Q: The target is the damage-inducible protein DinB from Chloroflexota.

Target sequence: MEAFLNPEYFNRLYDYNYWAHRRVWDCVMELNPEEFETDLDYSIGSIRTQVIHTMGVEHWWITFLSEGILSFLDIEDYPNRTVIRDKWDEIEAYVRGYIQSLTPAELDREVKPPFWEDHERPVKVWEALLQVANHSTDHRAQTLAGLHRLGAPTVGQDSLDYISDETALCNS

Starting minibinder: MSKFEEAFEEFERLADEMREEGPISRRQERRLLKDVLAERIGSEREFLEYIATSPDPEARKLIKKYLFD

Backbone model:
Amino acid sequence: MEAFLNPEYFNRLYDYNYWAHRRVWDCVMELNPEEFETDLDYSIGSIRTQVIHTMGVEHWWITFLSEGILSFLDIEDYPNRTVIRDKWDEIEAYVRGYIQSLTPAELDREVKPPFWEDHERPVKVWEALLQVANHSTDHRAQTLAGLHRLGAPTVGQDSLDYISDETALCNS
Amino acid sequence: MSKFEEAFEEFERLADEMREEGPISRRQERRLLKDVLAERIGSEREFLEYIATSPDPEARKLIKKYLFD
Repeated sequence: MEAFLNPEYFNRLYDYNYWAHRRVWDCVMELNPEEFETDLDYSIGSIRTQVIHTMGVEHWWITFLSEGILSFLDIEDYPNRTVIRDKWDEIEAYVRGYIQSLTPAELDREVKPPFWEDHERPVKVWEALLQVANHSTDHRAQTLAGLHRLGAPTVGQDSLDYISDETALCNS
Repeated sequence: MSKFEEAFEEFERLADEMREEGPISRRQERRLLKDVLAERIGSEREFLEYIATSPDPEARKLIKKYLFD
């Protein structure tokens, strides 16, 4: 079996993804409301737009992979961190459920979003899952840069820190 | 013509006018799209869902830029 058809790898990758997300989220929670919405004139605007975008891309991809439907979030529905946190907790549970159900056959399944052109090749589920995790890491780094620009505390998201923490929990 | 089709045509018209001055950046296109959505539809989600399923290749190209950046 090829290494990228390994469901255990994706279970660990997404557990890391949410571990990193929560560390960065704790920093986001330290902002006052004005800082949260300040347009930073970089990438996709404010910290608020960064986190809603990250959440929305995760949501639409996993909904598409799992159910074959397109479901986009509307930024206007997420005015503050309480509403965002509540929705993201719901999405995390949904995503973890899909990730836990993975099989090698599911990872090898081909999909093509309807807005892709006919000449573009389909992607495999494992390729889409890697894209989602990579996209989330990219936007967490942009969020951290935005937090730094605002003078807010930041945190590392090194996967080796996750691995250390997970090993300690598993040995308890 | 639906209001989604009107919004898409307005977006393309305005983008073409901007391109007469030179290439426009991805950020400029997204800003323009958001401005058109706010003016004509009021629901970004409904507009995105419409253009994601549109048979028009330019509409699908825009949704890709919006979703993958």

All structures and binding effects here are computed, and only experiments could confirm them.

The first trial puts R27S, R45G, F68L and D69H into the binder. Worth it?

A: Probably, yes. A large gain in binding is predicted, and this becomes the baseline. In helix 2, S27 trades salt bridges with target D39 and D41 for a hydrogen bond to D39 and a backbone pairing with target S43. In helix 3, G45 largely withdraws from target F72, D74 and D77, while neighbouring binder residues S43 and E44 gain contacts with target D74 and I75. L68, in helix 4, keeps packing against target W61 and W116, and the terminal H69 adds a backbone hydrogen bond to target H139. Smaller side chains may allow a closer approach, but no single mutation can be credited.

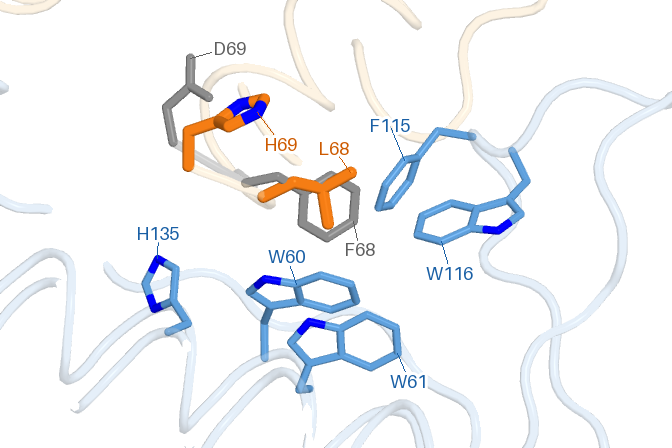
F68L and D69H, with old side chains gray, new ones orange, and target W60, W61, F115, W116 and H135 blue. The close-ups each come from a single predicted structure, whose polar contacts are dashed; the text follows the consensus of the predictions, so the two can differ.

Q: Any binding penalty from R26F, R30Y, S43N and K64R?

A: Yes, a large predicted penalty. In helix 2, F26 leaves target I44, and Y30 keeps that contact but loses the hydrogen bond to target H53. The loop residue N43 lacks serine's hydrogen bond to target D74. R64, in helix 4, preserves the salt bridge with target E120, so the other mutations look more suspect.

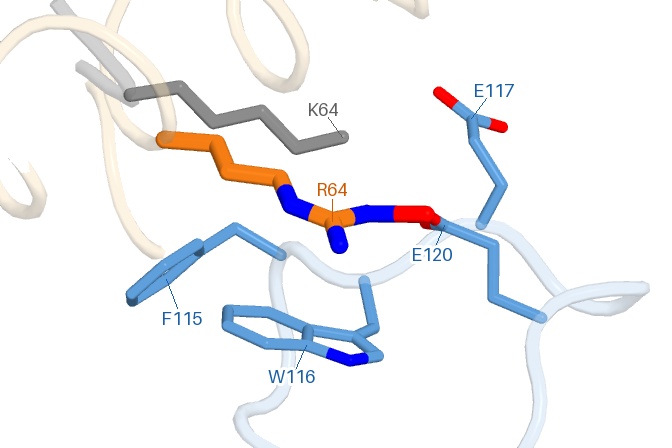
K64R beside target F115, W116, E117 and E120.

Q: With R26L, R30L, G45N and T53I, would you call the binder stronger or weaker?

A: Much weaker, by prediction. Helix 3 gains contacts: N45 hydrogen-bonds to the backbone of target F72, and I53 rests against target P114. But neither leucine holds target I44 as the arginines do, and binder S27 loses its backbone pairing. The losses along helix 2 may outweigh the gains.

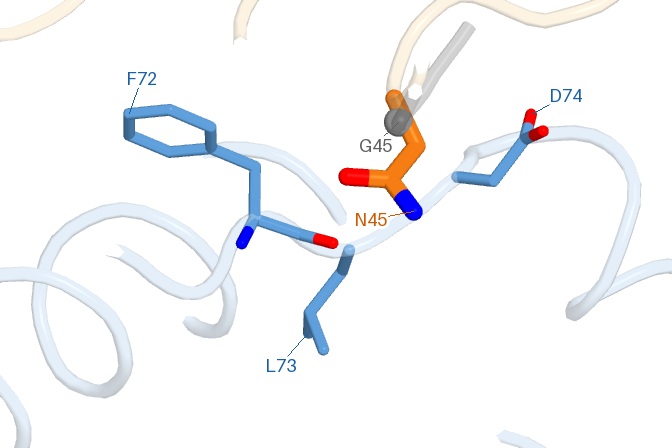
G45N beside target F72, L73 and D74.

Q: Does E44Y make the binder–target association less stable?

A: Yes, it is modelled as far less stable. Binder E44, in helix 3, lies against target D74 and I75 and makes a backbone hydrogen bond to D74. Removing a negative charge so near another might seem helpful, but the tyrosine variant cannot be placed reliably on the target. The ring may be too bulky here.

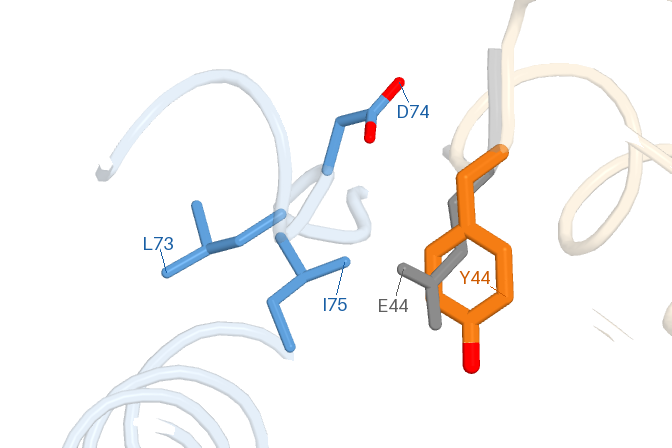
E44Y beside target L73, D74 and I75.

Q: Does R30F alone retain, exceed or fall short of the baseline's binding?

A: It is predicted to fall far short. Arginine lays its long chain against target I44 and hydrogen-bonds to target H53. Phenylalanine only grazes I44 and has no polar tip, which suggests that a hydrophobic ring is a poor substitute.

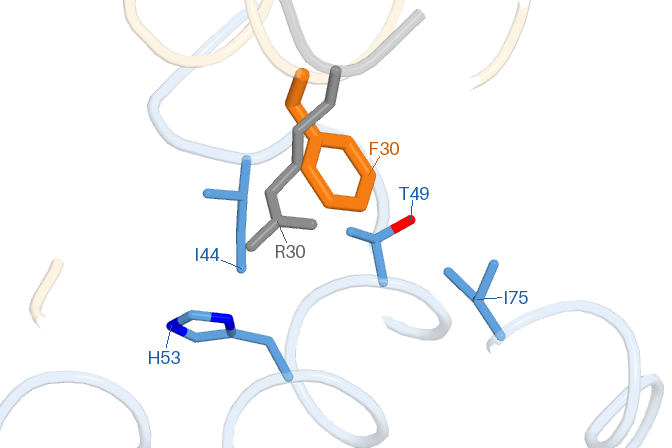
R30F beside target I44, T49, H53 and I75.

Q: How about pairing R30F with R60K? Worth it?

A: Probably not; binding is predicted to fall sharply. F30 now settles against target T49 in place of arginine's partners. In helix 4, K60 stays on target F115 but loses the salt bridge with target E117. Since R30F is already costly alone, the effect of R60K is unclear.

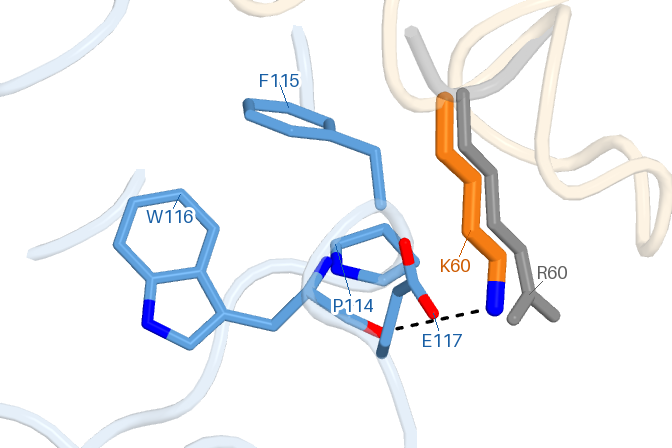
R60K beside target P114, F115, W116 and E117.

Q: Is there a penalty for A52V, R60Q, Y66F and L67M?

A: Yes, a heavy one is expected. In the baseline, A52 in helix 3 and L67 in helix 4 both nestle against target F72 and F115, R60 pairs with target E117, and Y66 just brushes target H53. Crowding or the lost charge could matter, but the variant's placement is too uncertain to tell.

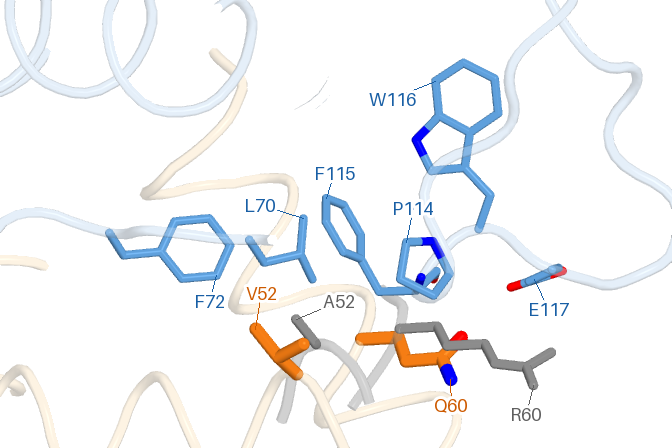
A52V and R60Q beside target L70, F72, P114, F115, W116 and E117.

Q: Would L67M by itself give a stronger or weaker binder?

A: A far weaker one, as computed. Methionine touches the same target rings as leucine, W60, F72 and F115, so the contacts don't explain the drop. Its longer, more flexible chain may fit less comfortably among them.

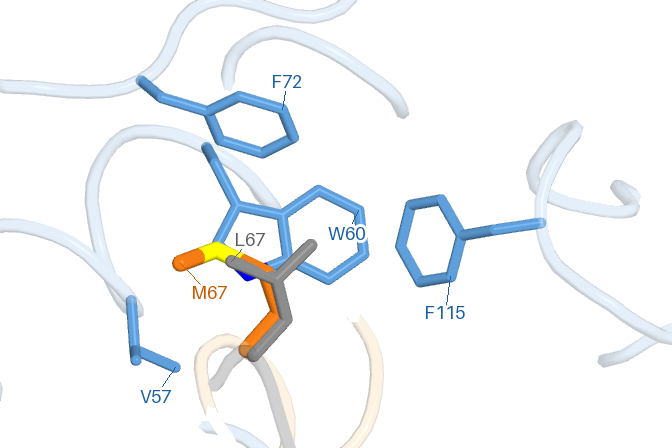
L67M beside target V57, W60, F72 and F115.

Q: Does S43K in the binder's loop destabilize the association?

A: Yes, a large loss of stability is predicted. Lysine might seem suited to the acidic target residues D74 and D77, yet it hardly reaches them. Serine's hydrogen bond to D74 disappears, and binder E44 comes off target I75. A short, well-placed hydroxyl appears more useful here than a complementary charge.

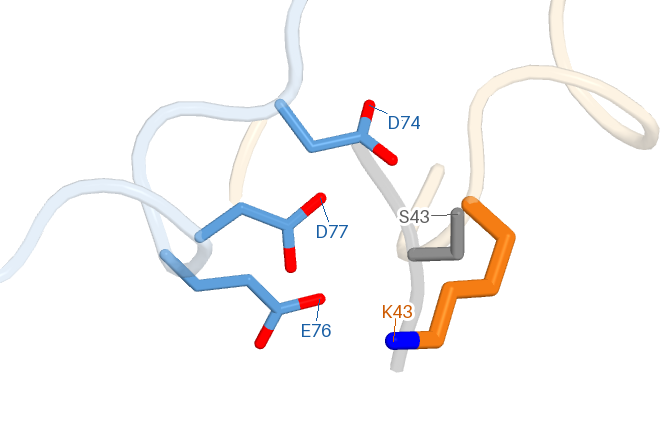
Binder S43K beside target D74, E76 and D77.

Q: Does G42A match, exceed or fall short of the baseline?

A: It exceeds it in predicted binding and becomes the new baseline. Glycine in this loop only skims target D74 and E76, and alanine makes no lasting contact, although binder S27 now leans on target I44. The benefit may be indirect, perhaps because alanine restricts the loop's flexibility.

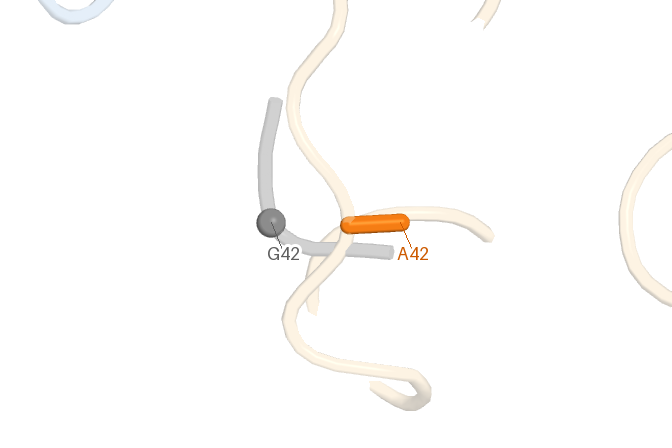
G42A, with no target residue near enough to be drawn.

Q: Are L48V and P57L worth making?

A: Probably not; a steep fall in binding is predicted, with no dependable bound arrangement. Binder L48, in helix 3, presses against target F72, while P57, in helix 4, scarcely meets target E117. Valine is shorter and less favorable in helices, and replacing proline could alter the backbone, so either might be responsible.

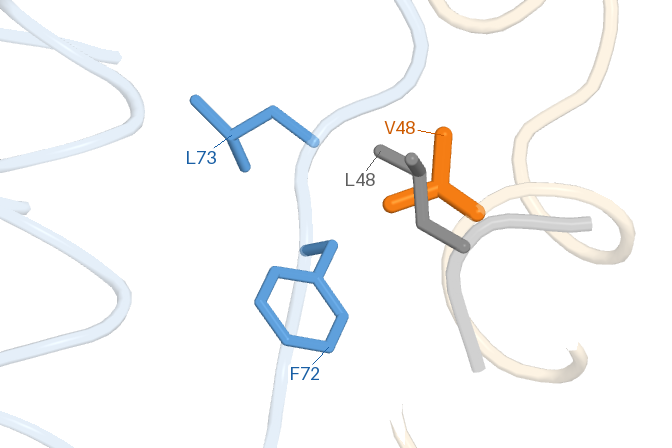
L48V beside target F72 and L73.

Q: Any binding penalty from E49Q with L67A?

A: None; a gain is predicted, and both join the baseline. In helix 3, Q49 keeps its contact with target F72, adds one with target L70 and hydrogen-bonds to the L70 backbone. Its amide can donate a hydrogen bond, which charged glutamate cannot. A67 stays against target W60 and F115 but lets go of F72, which binder I63 now reaches. The trial doesn't separate the two mutations' contributions.

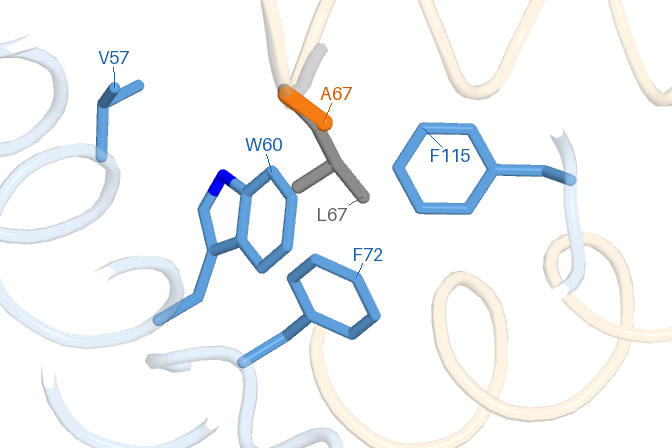
L67A beside target V57, W60, F72 and F115.

Q: Stronger or weaker with R31T, A52G, K64L and L68I?

A: Much weaker in the prediction, and the new contacts are uncertain. The mutations remove the charges behind two salt bridges, from R31 in helix 2 to target D39 and from K64 to target E120. Glycine also removes the methyl group that meets target F72, and isoleucine reshapes the side chain lying against target W61, F115 and W116. Any of these could contribute.

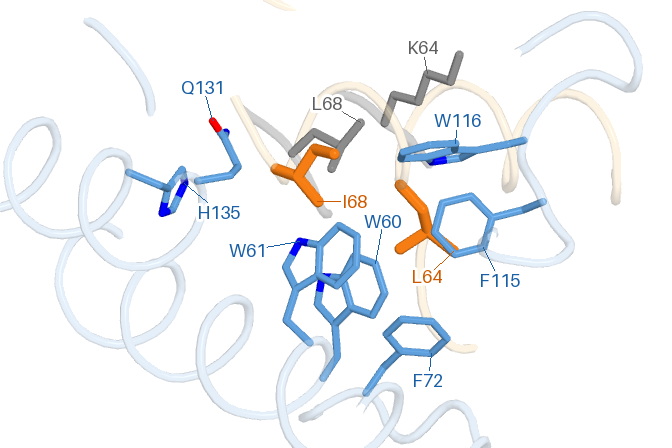
L68I and K64L beside target W60, W61, F72, F115, W116, Q131 and H135.

Q: Does R30V make the association less stable?

A: Yes, far less stable, as modelled. In this baseline R30 contacts target I44 without the earlier hydrogen bond to H53, and valine contacts I44 too, so the contacts leave the loss unexplained. Taken with the other replacements here, it suggests that arginine's reach or positive charge matters.

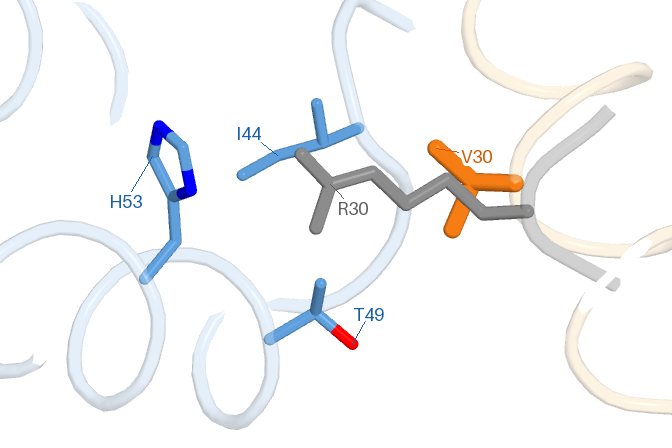
R30V beside target I44, T49 and H53.

Q: Does L48E with H69Y retain, exceed or fall short of the baseline's binding?

A: It is expected to fall far short, and no trustworthy placement emerges. L48E puts a charge where leucine covers target F72, a likely mismatch. H69 makes backbone hydrogen bonds to target H135 and H139, which a larger ring might disturb.

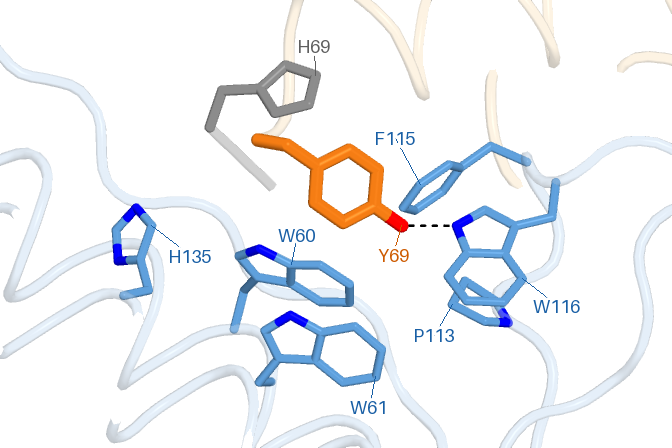
H69Y beside target W60, W61, P113, F115, W116 and H135.

Q: What about R26Q, K34S, Q49R and A67D? Worth it?

A: Probably not; binding is predicted to drop greatly. K34S, in helix 2, removes a positive charge near target R48, which could ease repulsion. However, R26's contacts with target S43 and I44 and Q49's bond to target L70 are put at risk, and A67D brings a charge to the target's W60 and F115 rings. Without a reliable model of this complex, these remain guesses.

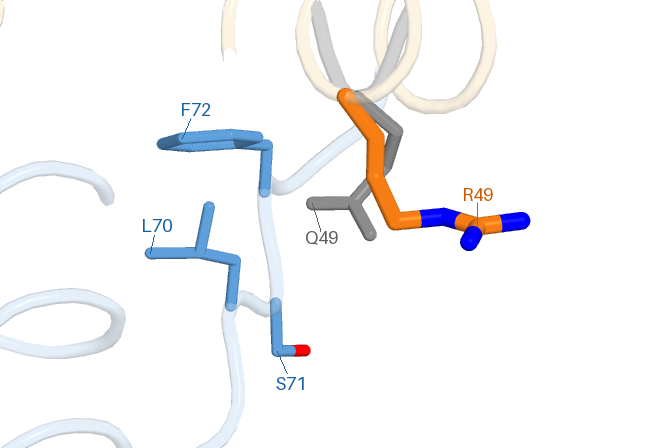
Q49R beside target L70, S71 and F72.

Q: Which design comes out best overall?

A: The one carrying R27S, G42A, R45G, E49Q, L67A, F68L and D69H. It is predicted to bind far better than the starting design, with a confidently modelled interface.

Final sequence: MSKFEEAFEEFERLADEMREEGPISRSQERRLLKDVLAERIASEGEFLQYIATSPDPEARKLIKKYALH

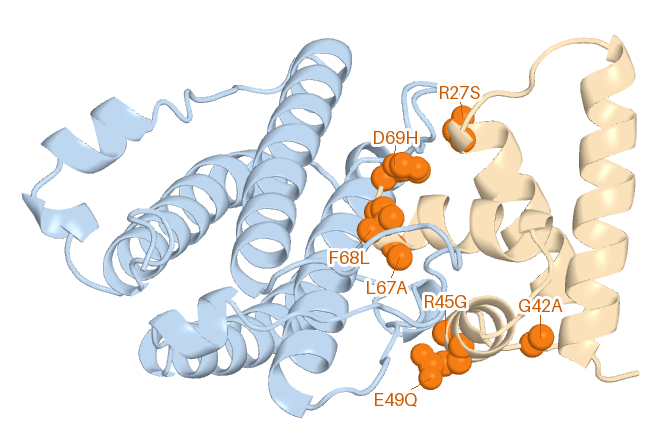
The final complex, with the target pale blue, the binder pale orange and side chains that differ from the start as orange spheres.

Q: So what does this target want from a binder?

A: The predictions favor small or medium nonpolar side chains against its aromatic patch. Binder L48, A52 and I63 cover target F72, while I63, A67 and L68 share target W60, W61, F115 and W116. Around that patch, they favor positive binder residues facing the target's acids: R31 with D39, R60 with E117 and K64 with E120. Binder R26 and R30 lie along target I44, with the clearest case for arginine at position 30.

They also favor close hydrogen bonding, often through backbone atoms: binder S27 to target S43, binder S43 and E44 to target D74, Q49 to target L70, and H69 to target H135 and H139. Small residues at binder positions 42 and 45 flank the D74 contact, with alanine preferred to glycine at 42.

The firmest things to avoid, each predicted to weaken binding greatly on its own, are phenylalanine or valine at 30, lysine at 43, tyrosine at 44 and methionine at 67. Acidic residues at 48 or 67 and removal of the salt bridges also look unfavorable, though that evidence comes only from combined mutations.